# Tuning a helical minibinder against a carrier domain protein

The target is a carrier domain-containing protein from Streptomycetaceae: MTDSATDLTAPATHPTEGTPDSPGDRSVDPELRDRALDGILLLLPRVLKCELPEVTENSCLFDEVGLTSAATLELILELEDHLDVQIDVEGIDQDDLQSVGTLAGFVAGHVIAED

The starting design is a 74-residue minibinder: EDDEDKKKKKIIKFKIWKKVIKKIKRIIRAARRSSRHSSSSSSSRELRELREEVLEIAEEILEEIEELMEEKED

Here is the predicted structure of the unmutated complex.
């Protein structure tokens, strides 16, 4: 038991890169989810051809962001290209398209792992 | 002010959107199989052109569905 004198410089708890996981339920790769989230935020203004100044992961895609059904389709195709993966959309539900964050989780959980 | 009507339209649009994106992904998969035959830059251009054509079709289908839902012809 090597309890070296605790360096209780008070903020030692945060330097660890172990940020709390938000996606504890979906069993998705958090790195892939973060990349999908960043990709969605990057691609949304390109797909909509306008600036989206206050979009967050909690923003509703249809009601708040103003994403149309056609633009959502384009977004998914651009995401596949951006992440260099295939996304299986057969299992997509309305809940997955509710917000930017839920779409990111869907994408991360439905990447097709084919060679 | 017809919240319930908007919700029903969203559900129907989502069902059709799901069919459209499923068809589009099948087309893109077929184009990717074709690009295996030639690993040239023309394959990348074909995929991009196919994606644009498919998006155009999807927009037309979604607009037609919105028109039909507004007409509400049973």
């Amino acid at each position: 038991m090597t309890d070296s004198a605790t360096d209780l410089t008070a903020p030692a708890t945060h330097p660890t890169e172990g940020t709390p996981d938000s996606p504890g339920d979906r069993s998705v790769d958090p790195e892939l989810r973060d990349r999908a989230l960043d990709g969605i935020l990057l691609l949304l203004p390109r797909v909509l051809k306008c600036e989206l100044p206050e979009v967050t992961e909690n923003s509703c895609l249809f009601d708040e962001v103003g994403l149309t059904s056609a633009a959502t389709l384009e977004l998914i195709l651009e995401l596949e290209d951006h992440l260099d993966v295939q996304i299986d959309v057969e299992g997509i539900d309305q809940d997955d398209l509710q917000s930017v964050g839920t779409l990111a989780g869907f994408v991360a959980g439905h990447v097709i792992a084919e060679d | 002010e017809d919240d319930e009507d908007k919700k029903k339209k969203k559900i129907i649009k989502f069902k059709i959107w799901k069919k459209v994106i499923k068809k589009i992904k099948r087309i893109i998969r077929a184009a990717r199989r074709s690009s295996r035959h030639s690993s040239s830059s023309s394959s990348s251009r074909e995929l991009r052109e196919l994606r644009e054509e498919v998006l155009e079709i999807a927009e037309e289908i979604l607009e037609e569905i919105e028109e039909l839902m507004e007409e509400k012809e049973d």

The site on the target combines a helical stretch, S69 to D81, with a loop that includes I87, V89, E90 and I92 and leads into Q94 and L97. It mixes hydrophobic side chains, such as L73, I76 and L77, with acidic ones, such as E74, E78 and E80. The binder meets it with two helices, the first reaching both the helical stretch and the loop, the second lying along the helical stretch.

All structures and outcomes here are computed, and none has been confirmed by experiment. Each step edits the running best and is compared with it.

## Step 1: Positions 21 and 62

The binder changes from I to L at position 21, on its first helix, and from L to I at position 62, on its second. Predicted binding is much stronger. L21 keeps the old contacts with target L73, I76 and V89 and adds L77, while I62 shifts from target S69 and A70 onto L73. Elsewhere, binder K10 gains a backbone hydrogen bond to target Q94, and binder R51 a salt bridge with target E78.

Leucine and isoleucine differ only in branching, so a better hydrophobic fit is a plausible reason, though neither edit can be credited alone. Both carry forward.

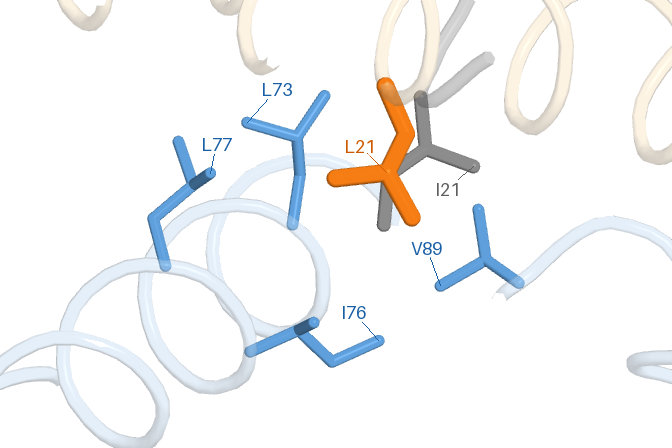
I to L at position 21, with the old side chain in gray, the new one in orange, and target L73, I76, L77 and V89 in blue. Each close-up shows one of several predicted models, with close polar atoms joined by dashes; the description keeps to bonds found in a majority of the models.

## Step 2: Positions 32 and 66

With R to K at position 32 and E to S at position 66, computed binding goes down. Binder R32 forms a salt bridge with target E114, whereas the lysine only grazes D81. Binder E66 hydrogen-bonds to target S69, but the serine finds no lasting partner. Both replacements are shorter, so lost reach may matter. The running best is unchanged.

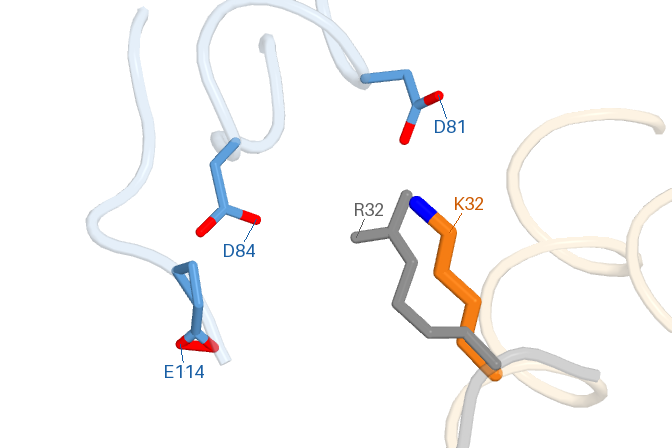
R to K at position 32, with target D81, D84 and E114.

## Step 3: Positions 18, 24 and 51

The edits are K to H at position 18, I to L at position 24 and R to H at position 51. The variant underperforms badly in silico. In the running best, binder K18 hydrogen-bonds to the target backbone at E90 and I92, I24 rests on target L73 and L77, and R51 engages the L77 backbone and E78.

Histidine is shorter than lysine or arginine and mostly neutral, which may suit this acidic site poorly. The variant cannot be placed reliably, however, so its contacts are unknown. It is set aside.

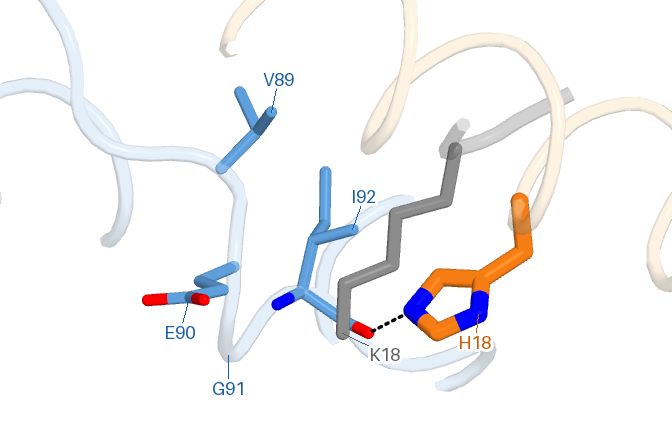
K to H at position 18, with target V89, E90, G91 and I92.

## Step 4: Positions 10, 22 and 32

Together, K to E at position 10, K to G at position 22 and R to E at position 32 are predicted to weaken binding. Binder E10 hardly reaches target Q94, G22 gives up the salt bridge with target E90, and E32 loses the one with E114. Binder W17 also slips off target L73 and I76.

Removing positive charge beside an acidic surface is a likely cost, and glycine tends to loosen helices. None of these edits is kept.

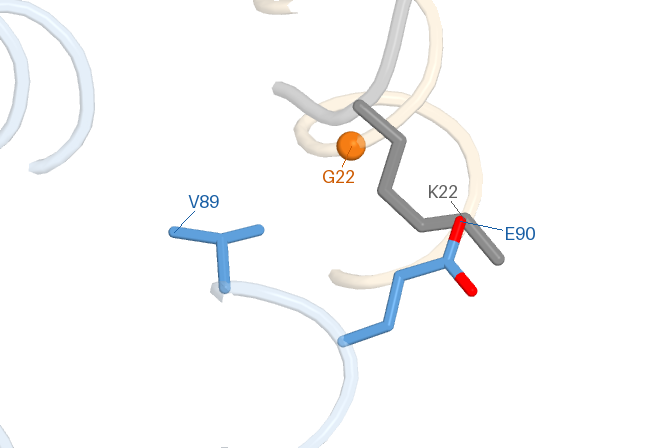
K to G at position 22, with target V89 and E90.

## Step 5: Positions 18 and 20

After K to V at position 18 and V to Y at position 20, predicted binding is far weaker. Valine cannot make the side-chain hydrogen bonds that binder K18 offers the target loop, and tyrosine may be too bulky where binder V20 meets target L73. No trustworthy binding arrangement emerges to test either idea, and both edits are dropped.

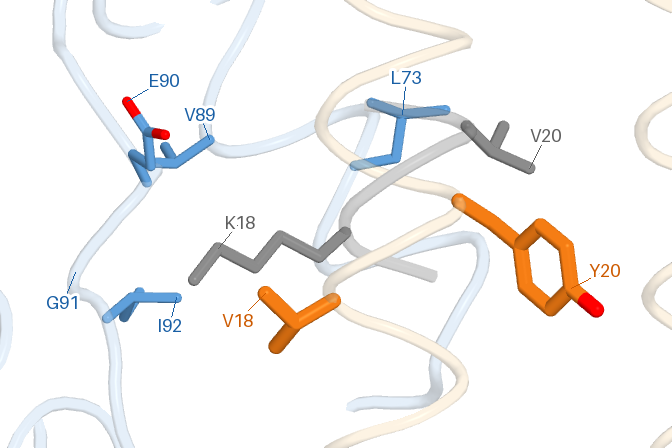
K to V at position 18 and V to Y at position 20, with target L73 and loop residues V89 to I92.

## Step 6: Position 51

A single edit, R to L at position 51, sends computed binding sharply down. On the binder's second helix, R51 hydrogen-bonds to the backbone of target L77 and forms a salt bridge with E78. Leucine can do neither and holds no stable contact, and neighboring binder L55 loses target E74. This spot appears to need a long, positively charged hydrogen-bond donor, so R51 stays.

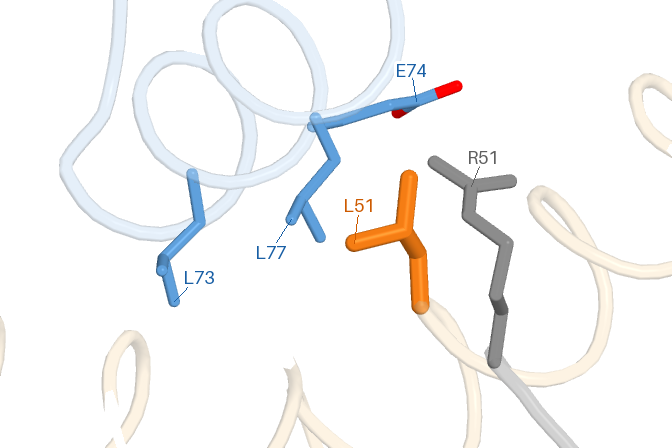
R to L at position 51, with the old binder overlaid on the new pose beside target L73, E74 and L77.

## Step 7: Positions 11, 18 and 66

This step makes I to Y at position 11, K to L at position 18 and E to Q at position 66. It underperforms by a wide margin in silico. Position 11 only brushes target Q94 either way, and binder Q66 preserves the hydrogen bond to target S69.

The visible change is at binder L18, which lies against target V89 and I92 without the lysine's hydrogen bonds, while binder W17 loses I92. That makes position 18 the leading suspect, though it is not isolated. The running best stands.

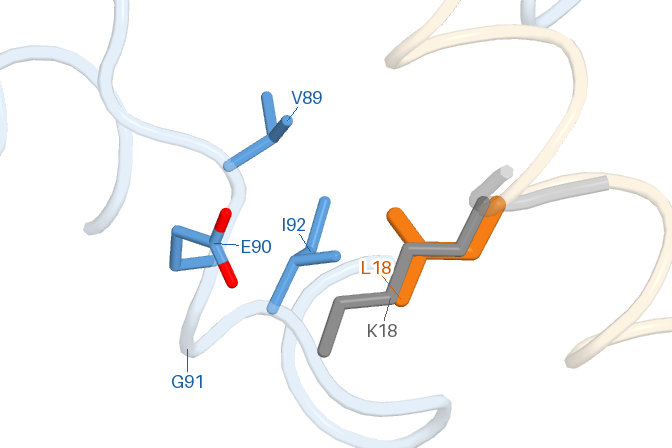
K to L at position 18, with target V89, E90, G91 and I92.

## Step 8: Positions 25, 32 and 55

Combining K to T at position 25, R to G at position 32 and L to Y at position 55 is predicted to weaken binding greatly. Binder K25 lies across target L77 and V89, pairs with E80 and hydrogen-bonds to the I87 backbone, a span that threonine probably cannot cover. Glycine removes the charge facing target E114, and tyrosine adds bulk where binder L55 touches target E74. With the variant's placement uncertain, the cause stays open, and the edits are discarded.

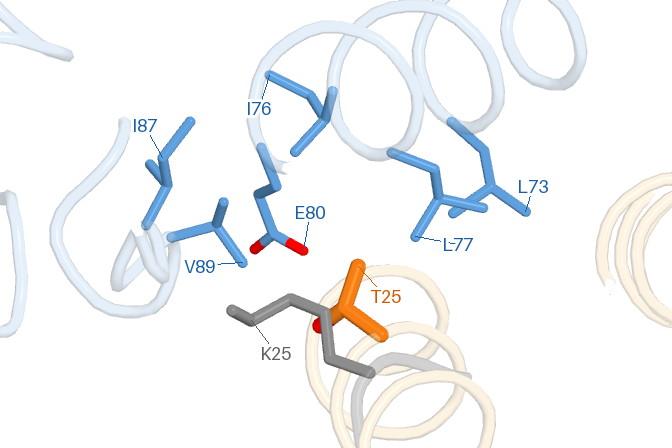
K to T at position 25, with target L77, E80, I87 and V89 among the residues drawn.

## Step 9: Positions 10, 35 and 55

With K to A at position 10, S to L at position 35 and L to I at position 55, the design outperforms the running best in silico. Binder A10 retains the backbone hydrogen bond to target Q94, and position 35 has no regular target contact before or after.

Binder I55 keeps target E74 and adds L77. Further along, binder A58, E59 and I62 pick up target L73, E74 and A70, respectively, although binder I28 leaves L77. Closer seating of the second helix may explain the gain. All three edits carry forward.

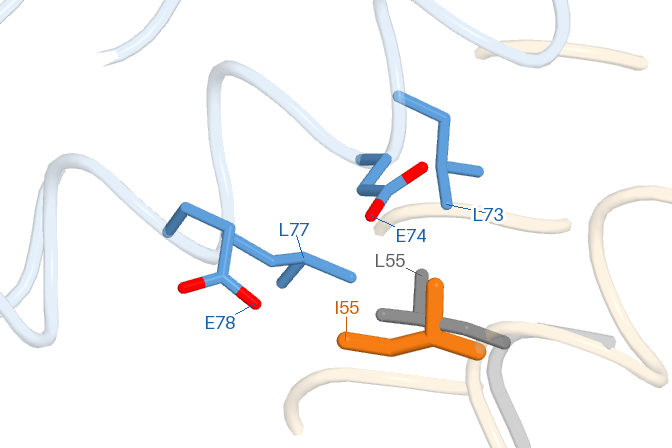
L to I at position 55, with target L73, E74, L77 and E78.

## Step 10: Position 62

Predicted binding is much weaker with I to G at position 62. Binder I62 covers target A70 and L73, while glycine scarcely meets A70. Binder E59 and E63 also lose their contacts with target E74 and A70. Lost hydrophobic packing and a more flexible helix could both contribute, and the isoleucine is retained.

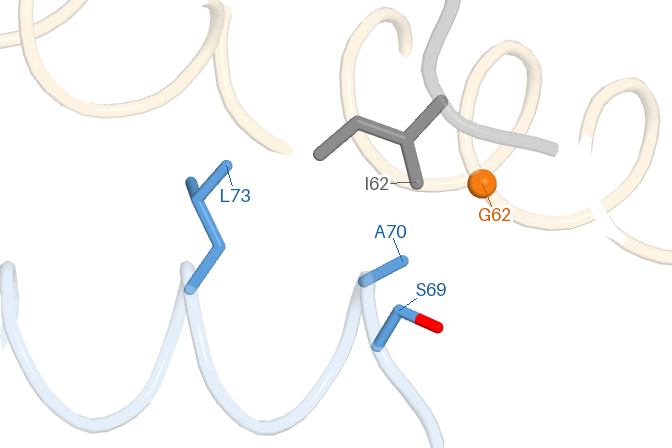
I to G at position 62, with target S69, A70 and L73.

## Step 11: Positions 21, 24 and 63

The edits are L to F at position 21, I to M at position 24 and E to Q at position 63. Computed binding drops steeply. Binder L21 sits among target L73, I76, L77 and V89, with I24 on L77 and E63 on A70. A rigid aromatic ring might overfill the space around position 21, but there is no dependable model of the complex to show it. The variant is left behind.

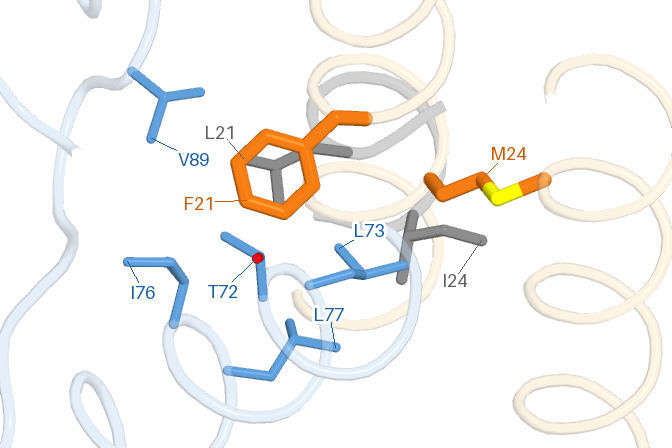
L to F at position 21 and I to M at position 24, with target T72, L73, I76, L77 and V89.

## Step 12: Position 42

S to E at position 42 leaves predicted binding essentially unchanged. Neither side chain, on the binder's second helix, makes sustained contact with the target, which probably explains why the extra charge matters so little. The running best keeps its serine.

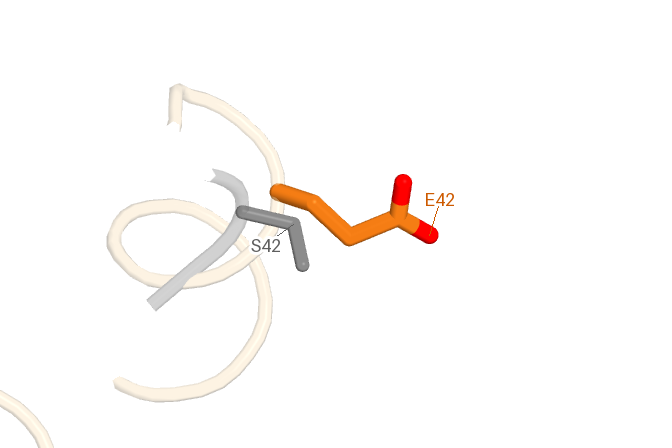
S to E at position 42, with no target residue near enough to draw.

## Step 13: Position 59

With E to T at position 59, computed binding stays about level. Binder E59 touches target A70 and E74, placing two negative charges close together. Threonine removes that pairing and keeps A70, but gives up contact with E74, so the effects may cancel. The edit is not adopted.

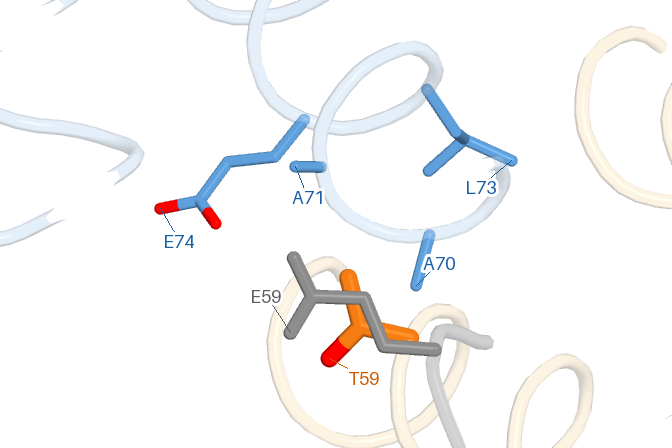
E to T at position 59, with target A70, A71, L73 and E74.

## Step 14: Positions 17, 22 and 51

Making W to M at position 17, K to I at position 22 and R to A at position 51 is predicted to weaken binding severely. Binder W17 hydrogen-bonds to the backbone of target S69 and spreads over T72, L73, I76, I92 and L97. Methionine lacks both its broad ring and its donor, and the other edits remove the partners of target E90 and E78.

The variant has no reliable docked structure, and since replacing R51 alone is already costly, the drop cannot be pinned on W17. Nothing carries forward.

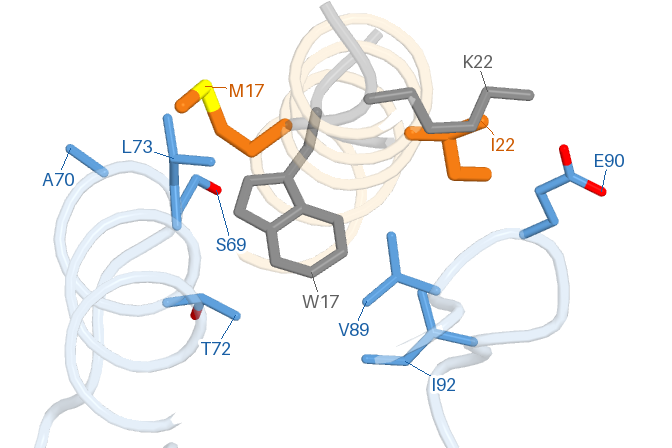
W to M at position 17 and K to I at position 22, with target S69, L73, E90 and I92 among the residues drawn.

## Step 15: Position 59

E to K at position 59 is predicted to strengthen binding. Binder K59 keeps the contacts with target A70 and E74 and replaces like-charge repulsion with a salt bridge to E74, although binder E56 now sits near that same acid. Because neutral threonine makes little difference here, the benefit probably comes from adding attraction while preserving contact. This becomes the running best.

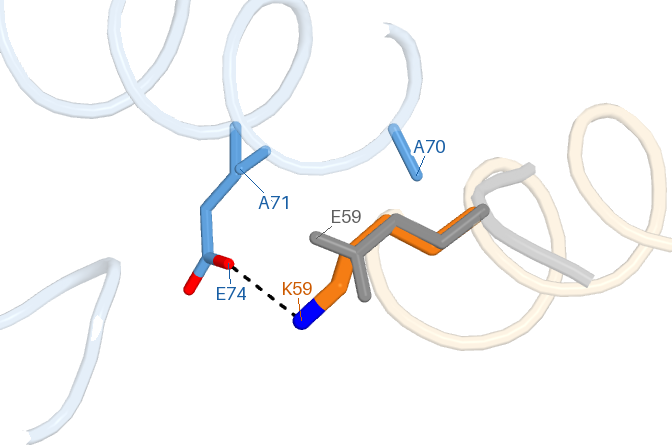
E to K at position 59, with target A70, A71 and E74.

## Step 16: Position 58

After A to I at position 58, computed binding goes down markedly. Binder A58 nestles against target L73, yet the larger isoleucine makes only glancing contact with it. The likely reading is that the gap is too tight for a branched side chain, which disturbs the fit of the second helix. The alanine stays.

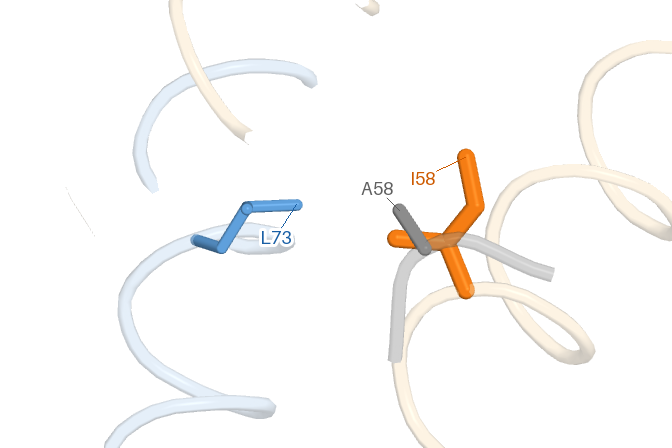
A to I at position 58, with target L73.

## What this target wants from a binder

The best design overall comes from step 15 and carries A10, L21, L35, I55, K59 and I62. Its predicted binding is much stronger than the starting design's, and its interface is modelled with confidence.

Its sequence is: EDDEDKKKKAIIKFKIWKKVLKKIKRIIRAARRSLRHSSSSSSSRELRELREEVIEIAKEIIEEIEELMEEKED

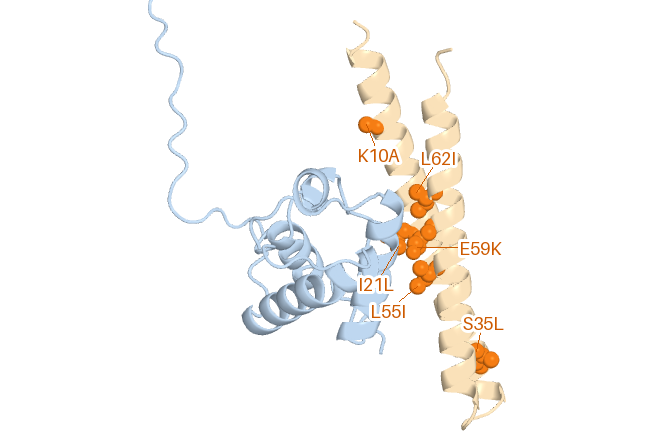
The final complex, with the target in pale blue, the binder in pale orange and side chains that differ from the start as orange spheres.

The predictions favor a closely fitted hydrophobic center over target L73, I76 and L77. The binder supplies broad, aromatic W17, aliphatic V20, L21, I24, I55 and I62, and small A58, while F14 covers target I92 to Q94.

Around that center, they favor long, positive side chains: binder R51 for target E78, K59 for E74, K25 for E80, and K18 and K22 for the loop at E90. Single edits support the choices at positions 51, 58, 59 and 62, while the others rest on modelled contacts and grouped edits.

The clearest things to avoid are a hydrophobic replacement for R51, branched bulk at position 58 and glycine at position 62. More tentatively, the predictions also disfavor aromatic rings at positions 20, 21 and 55, and the loss of the lysines that reach the target loop.